# A minibinder against an alphaproteobacterial heme-binding protein

The starting design was a helical minibinder of 91 residues, modelled with its first and third helices lying across β-strands of the target, a heme-binding protein from Alphaproteobacteria. Every structure and binding effect described here was computed, and none was measured.

Target sequence: MRNLIMALLCLTAAPAHAEGFALRDLAAVAASAGTALGFGFVSRAAPERLTLICTTCEGAPMVDLLLGRQTDGTEERVRAGRTSMAQLEAICRERSPDCRLSGLSVAPAVGWATTYGVGSSAGATAIILRGGDLLTIRALAGSREAAARQVEILARTVAPRIVGR

Starting design: MSELEKIVFEAADEIKELAKEFLEGKITEKEVLEKAEEIYEKYVKKAEELGLDAEKVLKIFRRVFIFYVIQGDDVDPDEYYELLLVGFKKL

A model of the two together, with the target as the first chain:
Amino acid sequence: MRNLIMALLCLTAAPAHAEGFALRDLAAVAASAGTALGFGFVSRAAPERLTLICTTCEGAPMVDLLLGRQTDGTEERVRAGRTSMAQLEAICRERSPDCRLSGLSVAPAVGWATTYGVGSSAGATAIILRGGDLLTIRALAGSREAAARQVEILARTVAPRIVGR
Amino acid sequence: MSELEKIVFEAADEIKELAKEFLEGKITEKEVLEKAEEIYEKYVKKAEELGLDAEKVLKIFRRVFIFYVIQGDDVDPDEYYELLLVGFKKL
């Protein structure tokens, strides 16, 4: 009887199950996000939204992390290679002709990041998907390089804690 | 948290609600800009009462408006592009 219960528990852990994010409360990463972005960043956190600002930095950058859901099949198509980075970039360029897109290394999630102009400023957005959970990281900064750097830093240093293994 | 940082987060809350009303179609582009100007005037007055630099408050408010109205918050790419065109013409 004890061995049958152990076997059933092992069978219920089969690898076919979709897994979402390990962390669903962004307040838990607020301090590490601020440290990763550097001196002068302060944050305000809620479970589904973390906003970071630096009023003393050049360009007064603003950065959001947002938790949500996306179950329209995009994650599956990207993971399977049925939607390419080039196709995602083409979609972004239809709305912002100067959009540039790159893939992100966020396994076991899939993800990509864009940069684009916003008037005299620049924006960057990372989209990270796992098991229907969505993490959006977006920045507004004084230059494309700065916005891209802020999103890339958080995608490298904070997103792994959210995504999990 | 400094008084300036508190103003930024408070203004961000009001601008986020304004952006939501616009995306839901409850207000027009003209109404977005009129309401954003009213919010700006309120926070500039508050900042002046606290002895804060008015030019710095203006720059930050423009950043908040760009971030939530033009660049959008949780924005579908179609909605984001439309907000970008609207806000950019006025800033």

On binder helix 1, F9 rested against target V42, S43, R44, T51 and I53, while L4, E5 and V8 covered target T55, V42 and I53. Binder D13 formed a salt bridge with target R44, and binder K16 lay close to the similarly charged target R44 and R49.

On helix 3, binder F67 lay across target M62, V63, D64, R138, A139 and L140, with a backbone hydrogen bond to R138. Binder I60, V64, I66 and Y68 added packing against target T55, M62 and L140. Binder R63 hydrogen-bonded to target S121 and the G59 backbone, and binder Q71 to target Y116.

A script chose each round's mutations and applied them to the working design, the best sequence up to that point.

## Round 1: D13A

D13A caused a large predicted loss of affinity. The binder's aspartate had paired with target R44, and the alanine variant could not be placed reliably on the target. Alanine has neither charge nor reach, so the missing salt bridge was the likely cause.

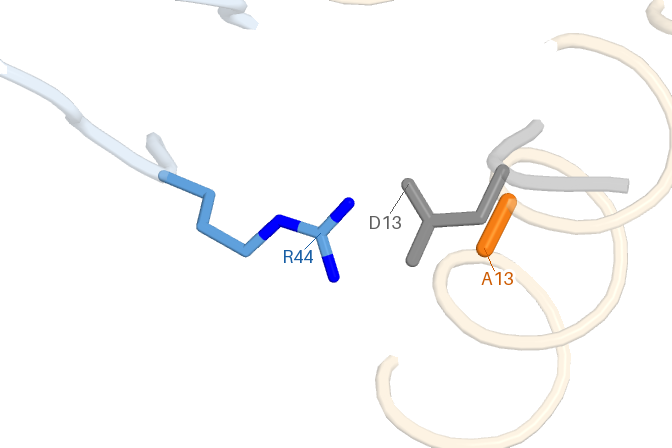
Binder D13A near target R44, with the old side chain in gray, the new one in orange and the target in blue. Dashes in these pictures mark polar contacts in a single prediction; the description keeps to bonds found in a majority of the models.

## Round 2: F9I+D13E

With F9I+D13E, predicted affinity fell sharply. No dependable binding mode replaced the one in which binder F9 covered the target patch around V42 and I53 and binder D13 met target R44. Isoleucine is hydrophobic but lacks a flat ring, and glutamate carries the same charge farther out. Either change could have spoiled the fit.

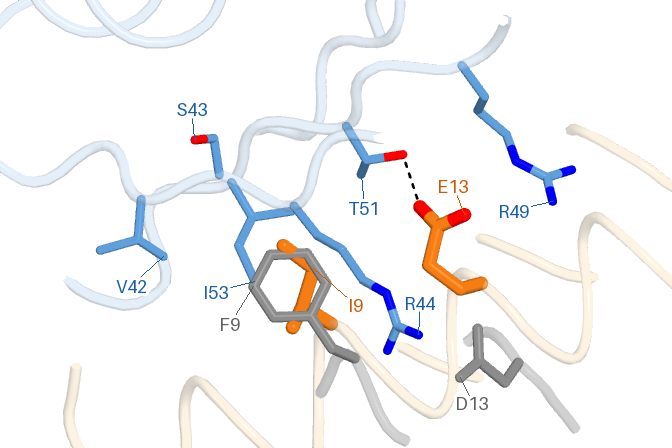
Binder F9I+D13E with target V42, S43, R44, R49, T51 and I53.

## Round 3: F9R+D13N

F9R+D13N produced a large predicted loss. Neither new side chain stayed on the target, and the binder moved. Its L4, E5 and V8 lost their contacts with target T55, V42 and I53, while its E79 and V86 reached target R44 and V42. The pair had removed both a ring and a negative charge beside target R44, and their effects could not be separated here.

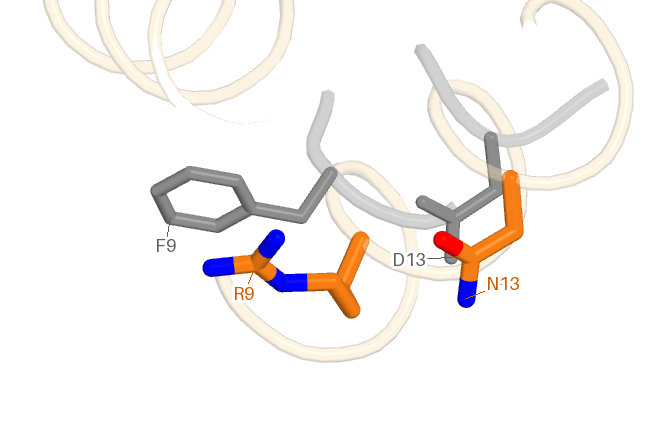
Close-up of binder F9R+D13N, with no target residue near enough to draw.

## Round 4: D78Y

Predicted affinity dropped steeply with D78Y. This position on binder helix 4 had no lasting contact with the target as either residue, yet the binder repositioned. Contacts from its L4, E5 and V8 disappeared, while its I60 met target A60 and its Y68 met target R49 and D64. Local contacts did not explain the loss.

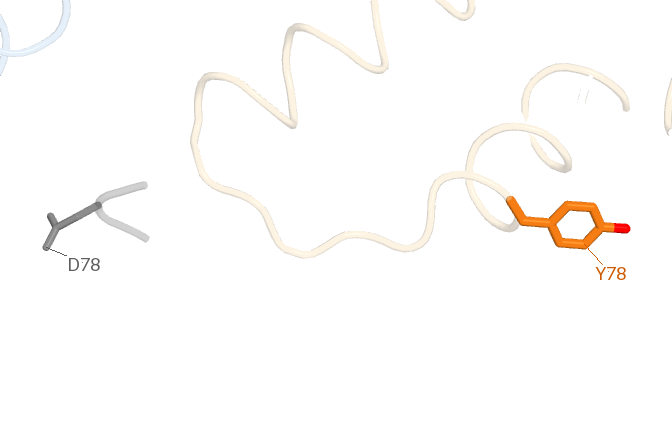
Close-up of binder D78Y, with no target residue in range.

## Round 5: M1T

M1T gave a predicted loss. The binder's first residue had grazed target S43 as methionine and brushed target T55 and T56 as threonine. The binder settled differently, bringing its I60 against target A60, but such faint terminal contacts offered no clear reason for the result.

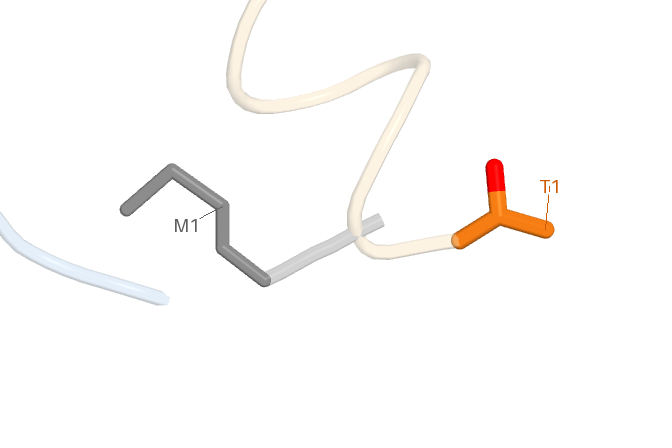
Close-up of binder M1T, shown without target residues.

## Round 6: L4K+D13P

L4K+D13P lowered predicted affinity greatly. Binder L4 had leaned on target T55 and binder D13 had paired with target R44, whereas the variant had no reliable placement. Proline cannot form a salt bridge and tends to disrupt helices, and lysine put a charge at a packing position. Round 1 suggested that losing the aspartate could have been enough.

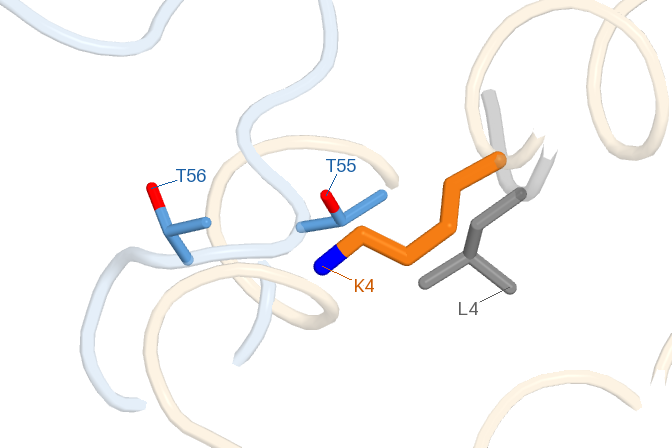
Binder L4K beside target T55 and T56.

## Round 7: D74K

D74K left predicted affinity essentially unchanged. Neither side chain at this binder loop position engaged the target consistently, which probably explained why reversing the charge mattered so little. The mutation was not kept.

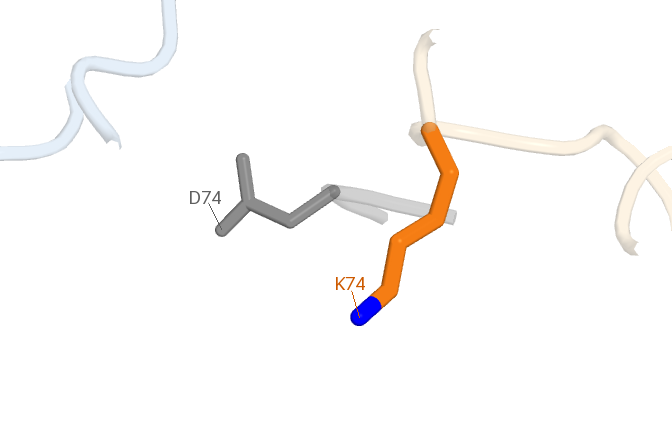
Close-up of binder D74K, with no target residue near enough to draw.

## Round 8: Q71E+P77V

A large predicted loss followed Q71E+P77V. Binder Q71 had rested against target Y116 and hydrogen-bonded to it, but glutamate, which lacks the amide donor, held no regular contact. Binder position 77 stayed clear of the target, and the binder moved so that its I60 touched target A60. The lost Y116 interaction was a plausible cause, though replacing the proline may also have contributed.

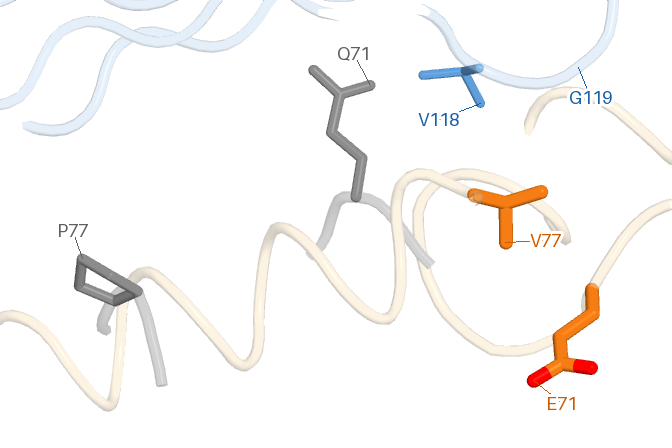
Binder Q71E+P77V with target V118 and G119.

## Round 9: F9Q

F9Q sent predicted affinity far down. Glutamine kept none of the ring's contacts with target V42, S43, R44, T51 and I53. The binder was displaced, and even its F67 lost the backbone hydrogen bond to target R138. A flexible polar side chain was evidently a poor match for this partly hydrophobic patch.

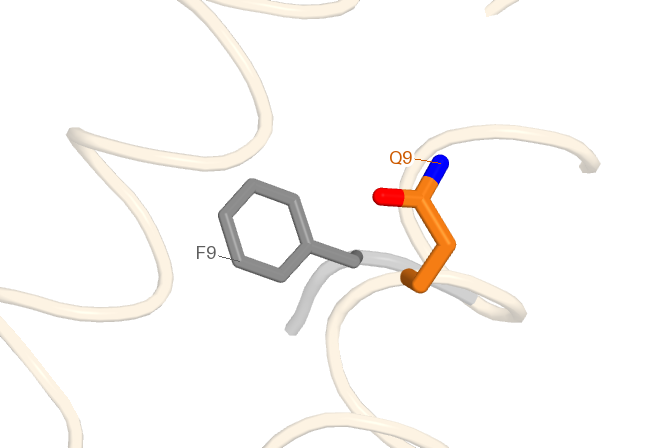
Close-up of binder F9Q, with no target residue in range.

## Round 10: F67Q

For F67Q, the predicted loss was large. The binder's ring had spanned two target strands, M62 to D64 and R138 to L140, and without it the complex could not be modelled with confidence. Glutamine probably lacked the broad nonpolar surface needed to cover target M62 and L140.

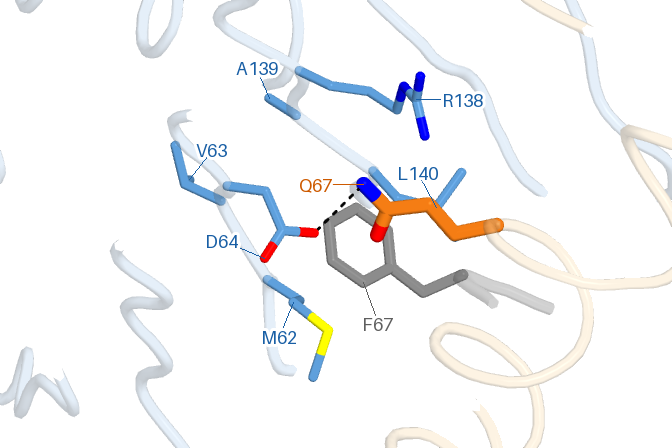
Binder F67Q with target M62, V63, D64, R138, A139 and L140.

## Round 11: M1F+D78Q

Predicted affinity fell heavily with M1F+D78Q. The binder's light touch on target S43 vanished, and its position 78 remained off the interface. In the altered arrangement, binder R63, I66 and Q71 gained contacts with target A60, V118 and R138, respectively, while binder L4, E5 and V8 lost theirs. Both mutated positions had also fared poorly when changed alone, without an evident contact-based reason.

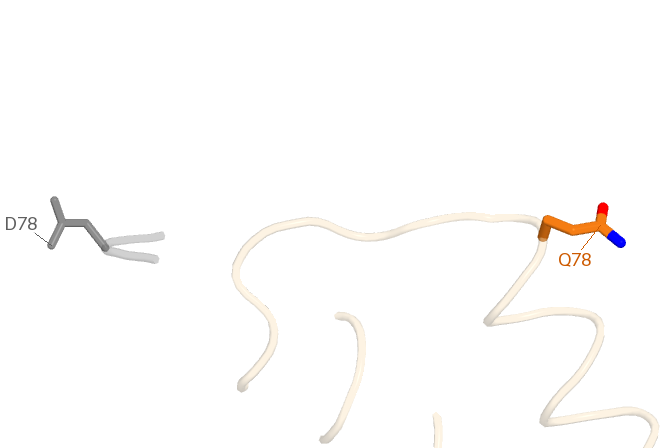
Close-up of binder D78Q, shown without target residues.

## Round 12: P77L

P77L brought a predicted loss. Neither residue had a persistent target contact, but the binder slid, gaining a contact between its I66 and target V118 while giving up those of its L4, E5 and V8. The proline may have helped set the shape of binder helix 4, an indirect role that would also fit round 8.

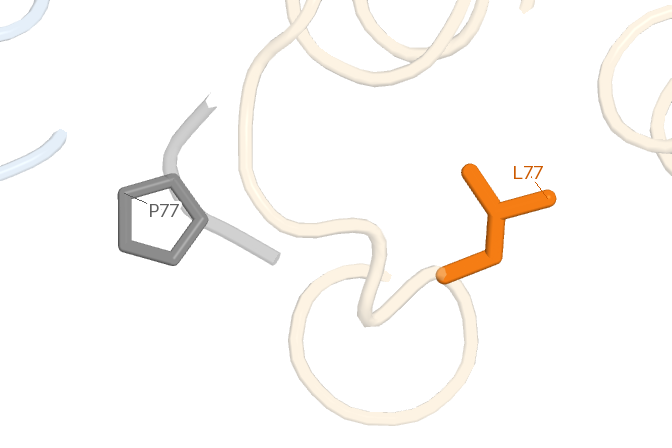
Close-up of binder P77L, with no target residue near enough to draw.

## Round 13: F9R

F9R alone caused a steep fall in predicted affinity. Arginine failed to hold the ring's patch, and binder L4, E5 and V8 lost their contacts too. Binder L83 and V86 instead met target T51 and V42, and binder R63 bonded to the target A60 backbone. Repulsion from target R44 was possible, but the similar result with neutral glutamine pointed to lost packing as the shared cause.

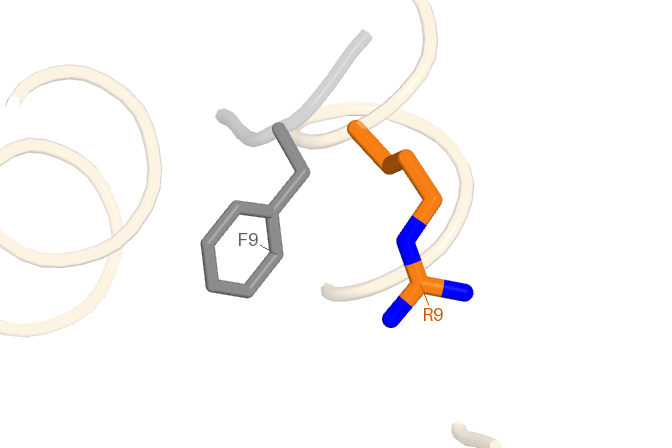
Close-up of binder F9R, with no target residue in range.

## Round 14: D73G

With D73G, predicted affinity rose. This position at the end of binder helix 3 had no sustained target contact before or after, so contacts did not account for the gain. Glycine can adopt backbone angles that suit the end of a helix, which may have helped. D73G became part of the working design.

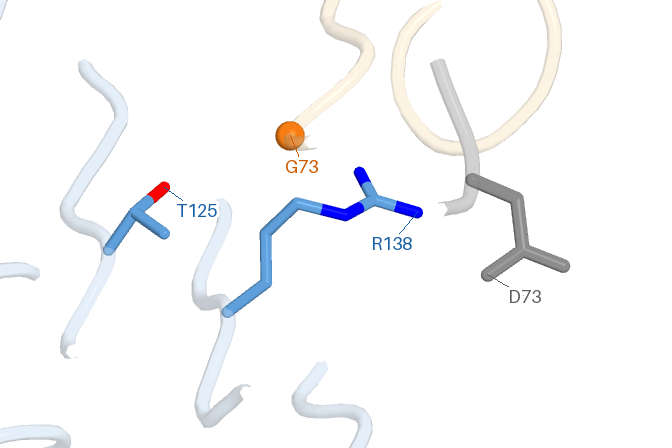
Binder D73G with target T125 and R138.

## Round 15: F9L+K16E

F9L+K16E gave a predicted loss relative to the D73G working design. Binder L9 still contacted target V42, R44 and I53, but no longer S43 or T51. Binder E16 replaced the like-charge approach to target R44 and R49 with a salt bridge to R49.

Elsewhere, binder V8 and D13 gained packing against target T55 and R44, and binder K20 came near the similarly charged target R49. Binder E5 left target I53, and hydrogen bonds from binder F67 and Y68 to target R138 and D64 were lost. Leucine's smaller footprint may have outweighed the new salt bridge, although neither mutation was tested alone. Both were dropped.

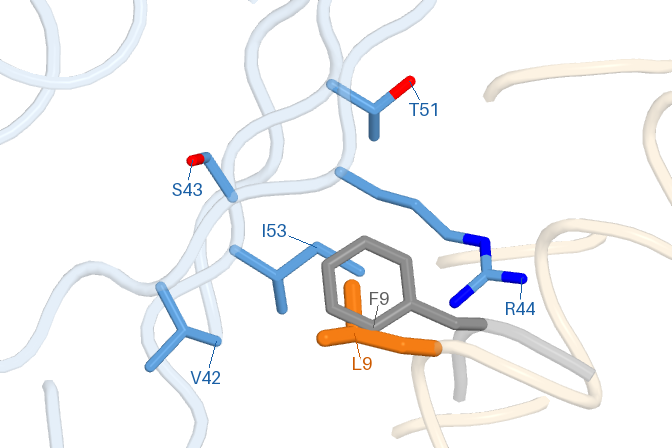
Binder F9L with target V42, S43, R44, T51 and I53.

## Round 16: I60F+D74G

I60F+D74G yielded a predicted gain over the D73G working design. Binder I60 had contacted target T55, and the larger phenylalanine reached target A60 as well. Binder R63 also came against A60 and hydrogen-bonded to its backbone. Binder E5 lost its contact with target I53, and binder K16 no longer sat close to target R44.

Binder position 74 only skimmed target R95 as either residue. Fuller coverage of the target loops was a plausible source of the gain, but a contribution from the glycine could not be excluded. Both mutations were kept.

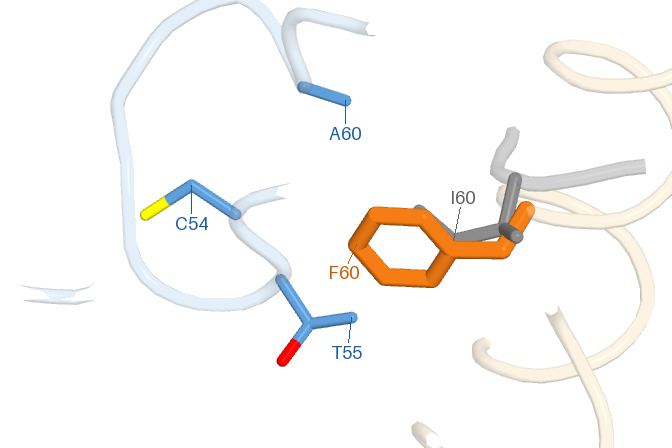
Binder I60F with target C54, T55 and A60.

## The final design

The best design was I60F+D73G+D74G, with a confidently modelled interface and a large predicted gain over the start. It retained the binder's F9, D13 and F67 interactions. Its Y68 hydrogen-bonded to target T51 and D64, and its Q71 to target Y116, R138 and the A139 backbone.

Final sequence: MSELEKIVFEAADEIKELAKEFLEGKITEKEVLEKAEEIYEKYVKKAEELGLDAEKVLKFFRRVFIFYVIQGGGVDPDEYYELLLVGFKKL

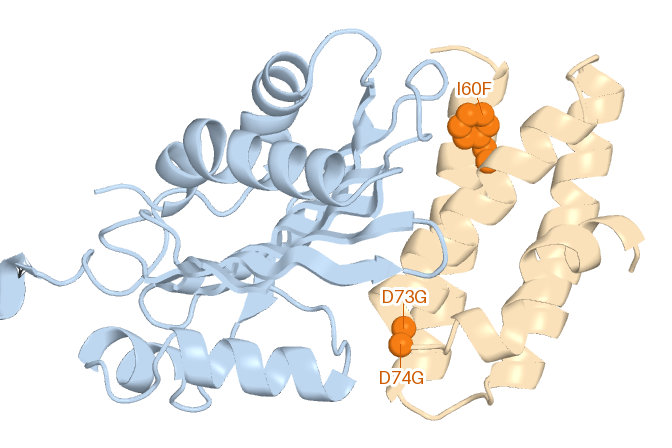
The whole final complex, with the target in pale blue, the binder in pale orange and the side chains that differ from the start as orange spheres.

## What the predictions favored

The predictions favored phenylalanine at binder position 9, over target V42, T51 and I53, and at position 67, over target M62 and L140. They also favored aspartate at binder position 13 facing target R44. Single mutations at each of these positions caused large predicted losses. Less direct evidence, from paired mutations, supported glutamine at binder 71 beside target Y116 and phenylalanine at binder 60 against target T55 and A60. Glycine was favored at binder 73 and was compatible with a gain at 74.

The changes to avoid were polar replacements for the F9 and F67 rings and removal of the D13 charge. Aliphatic residues at binder position 9, tried only in pairs, also accompanied predicted losses. Binder M1, P77 and D78 were best left alone despite having little or no target contact, as every variant that altered them moved the binder and lowered predicted affinity.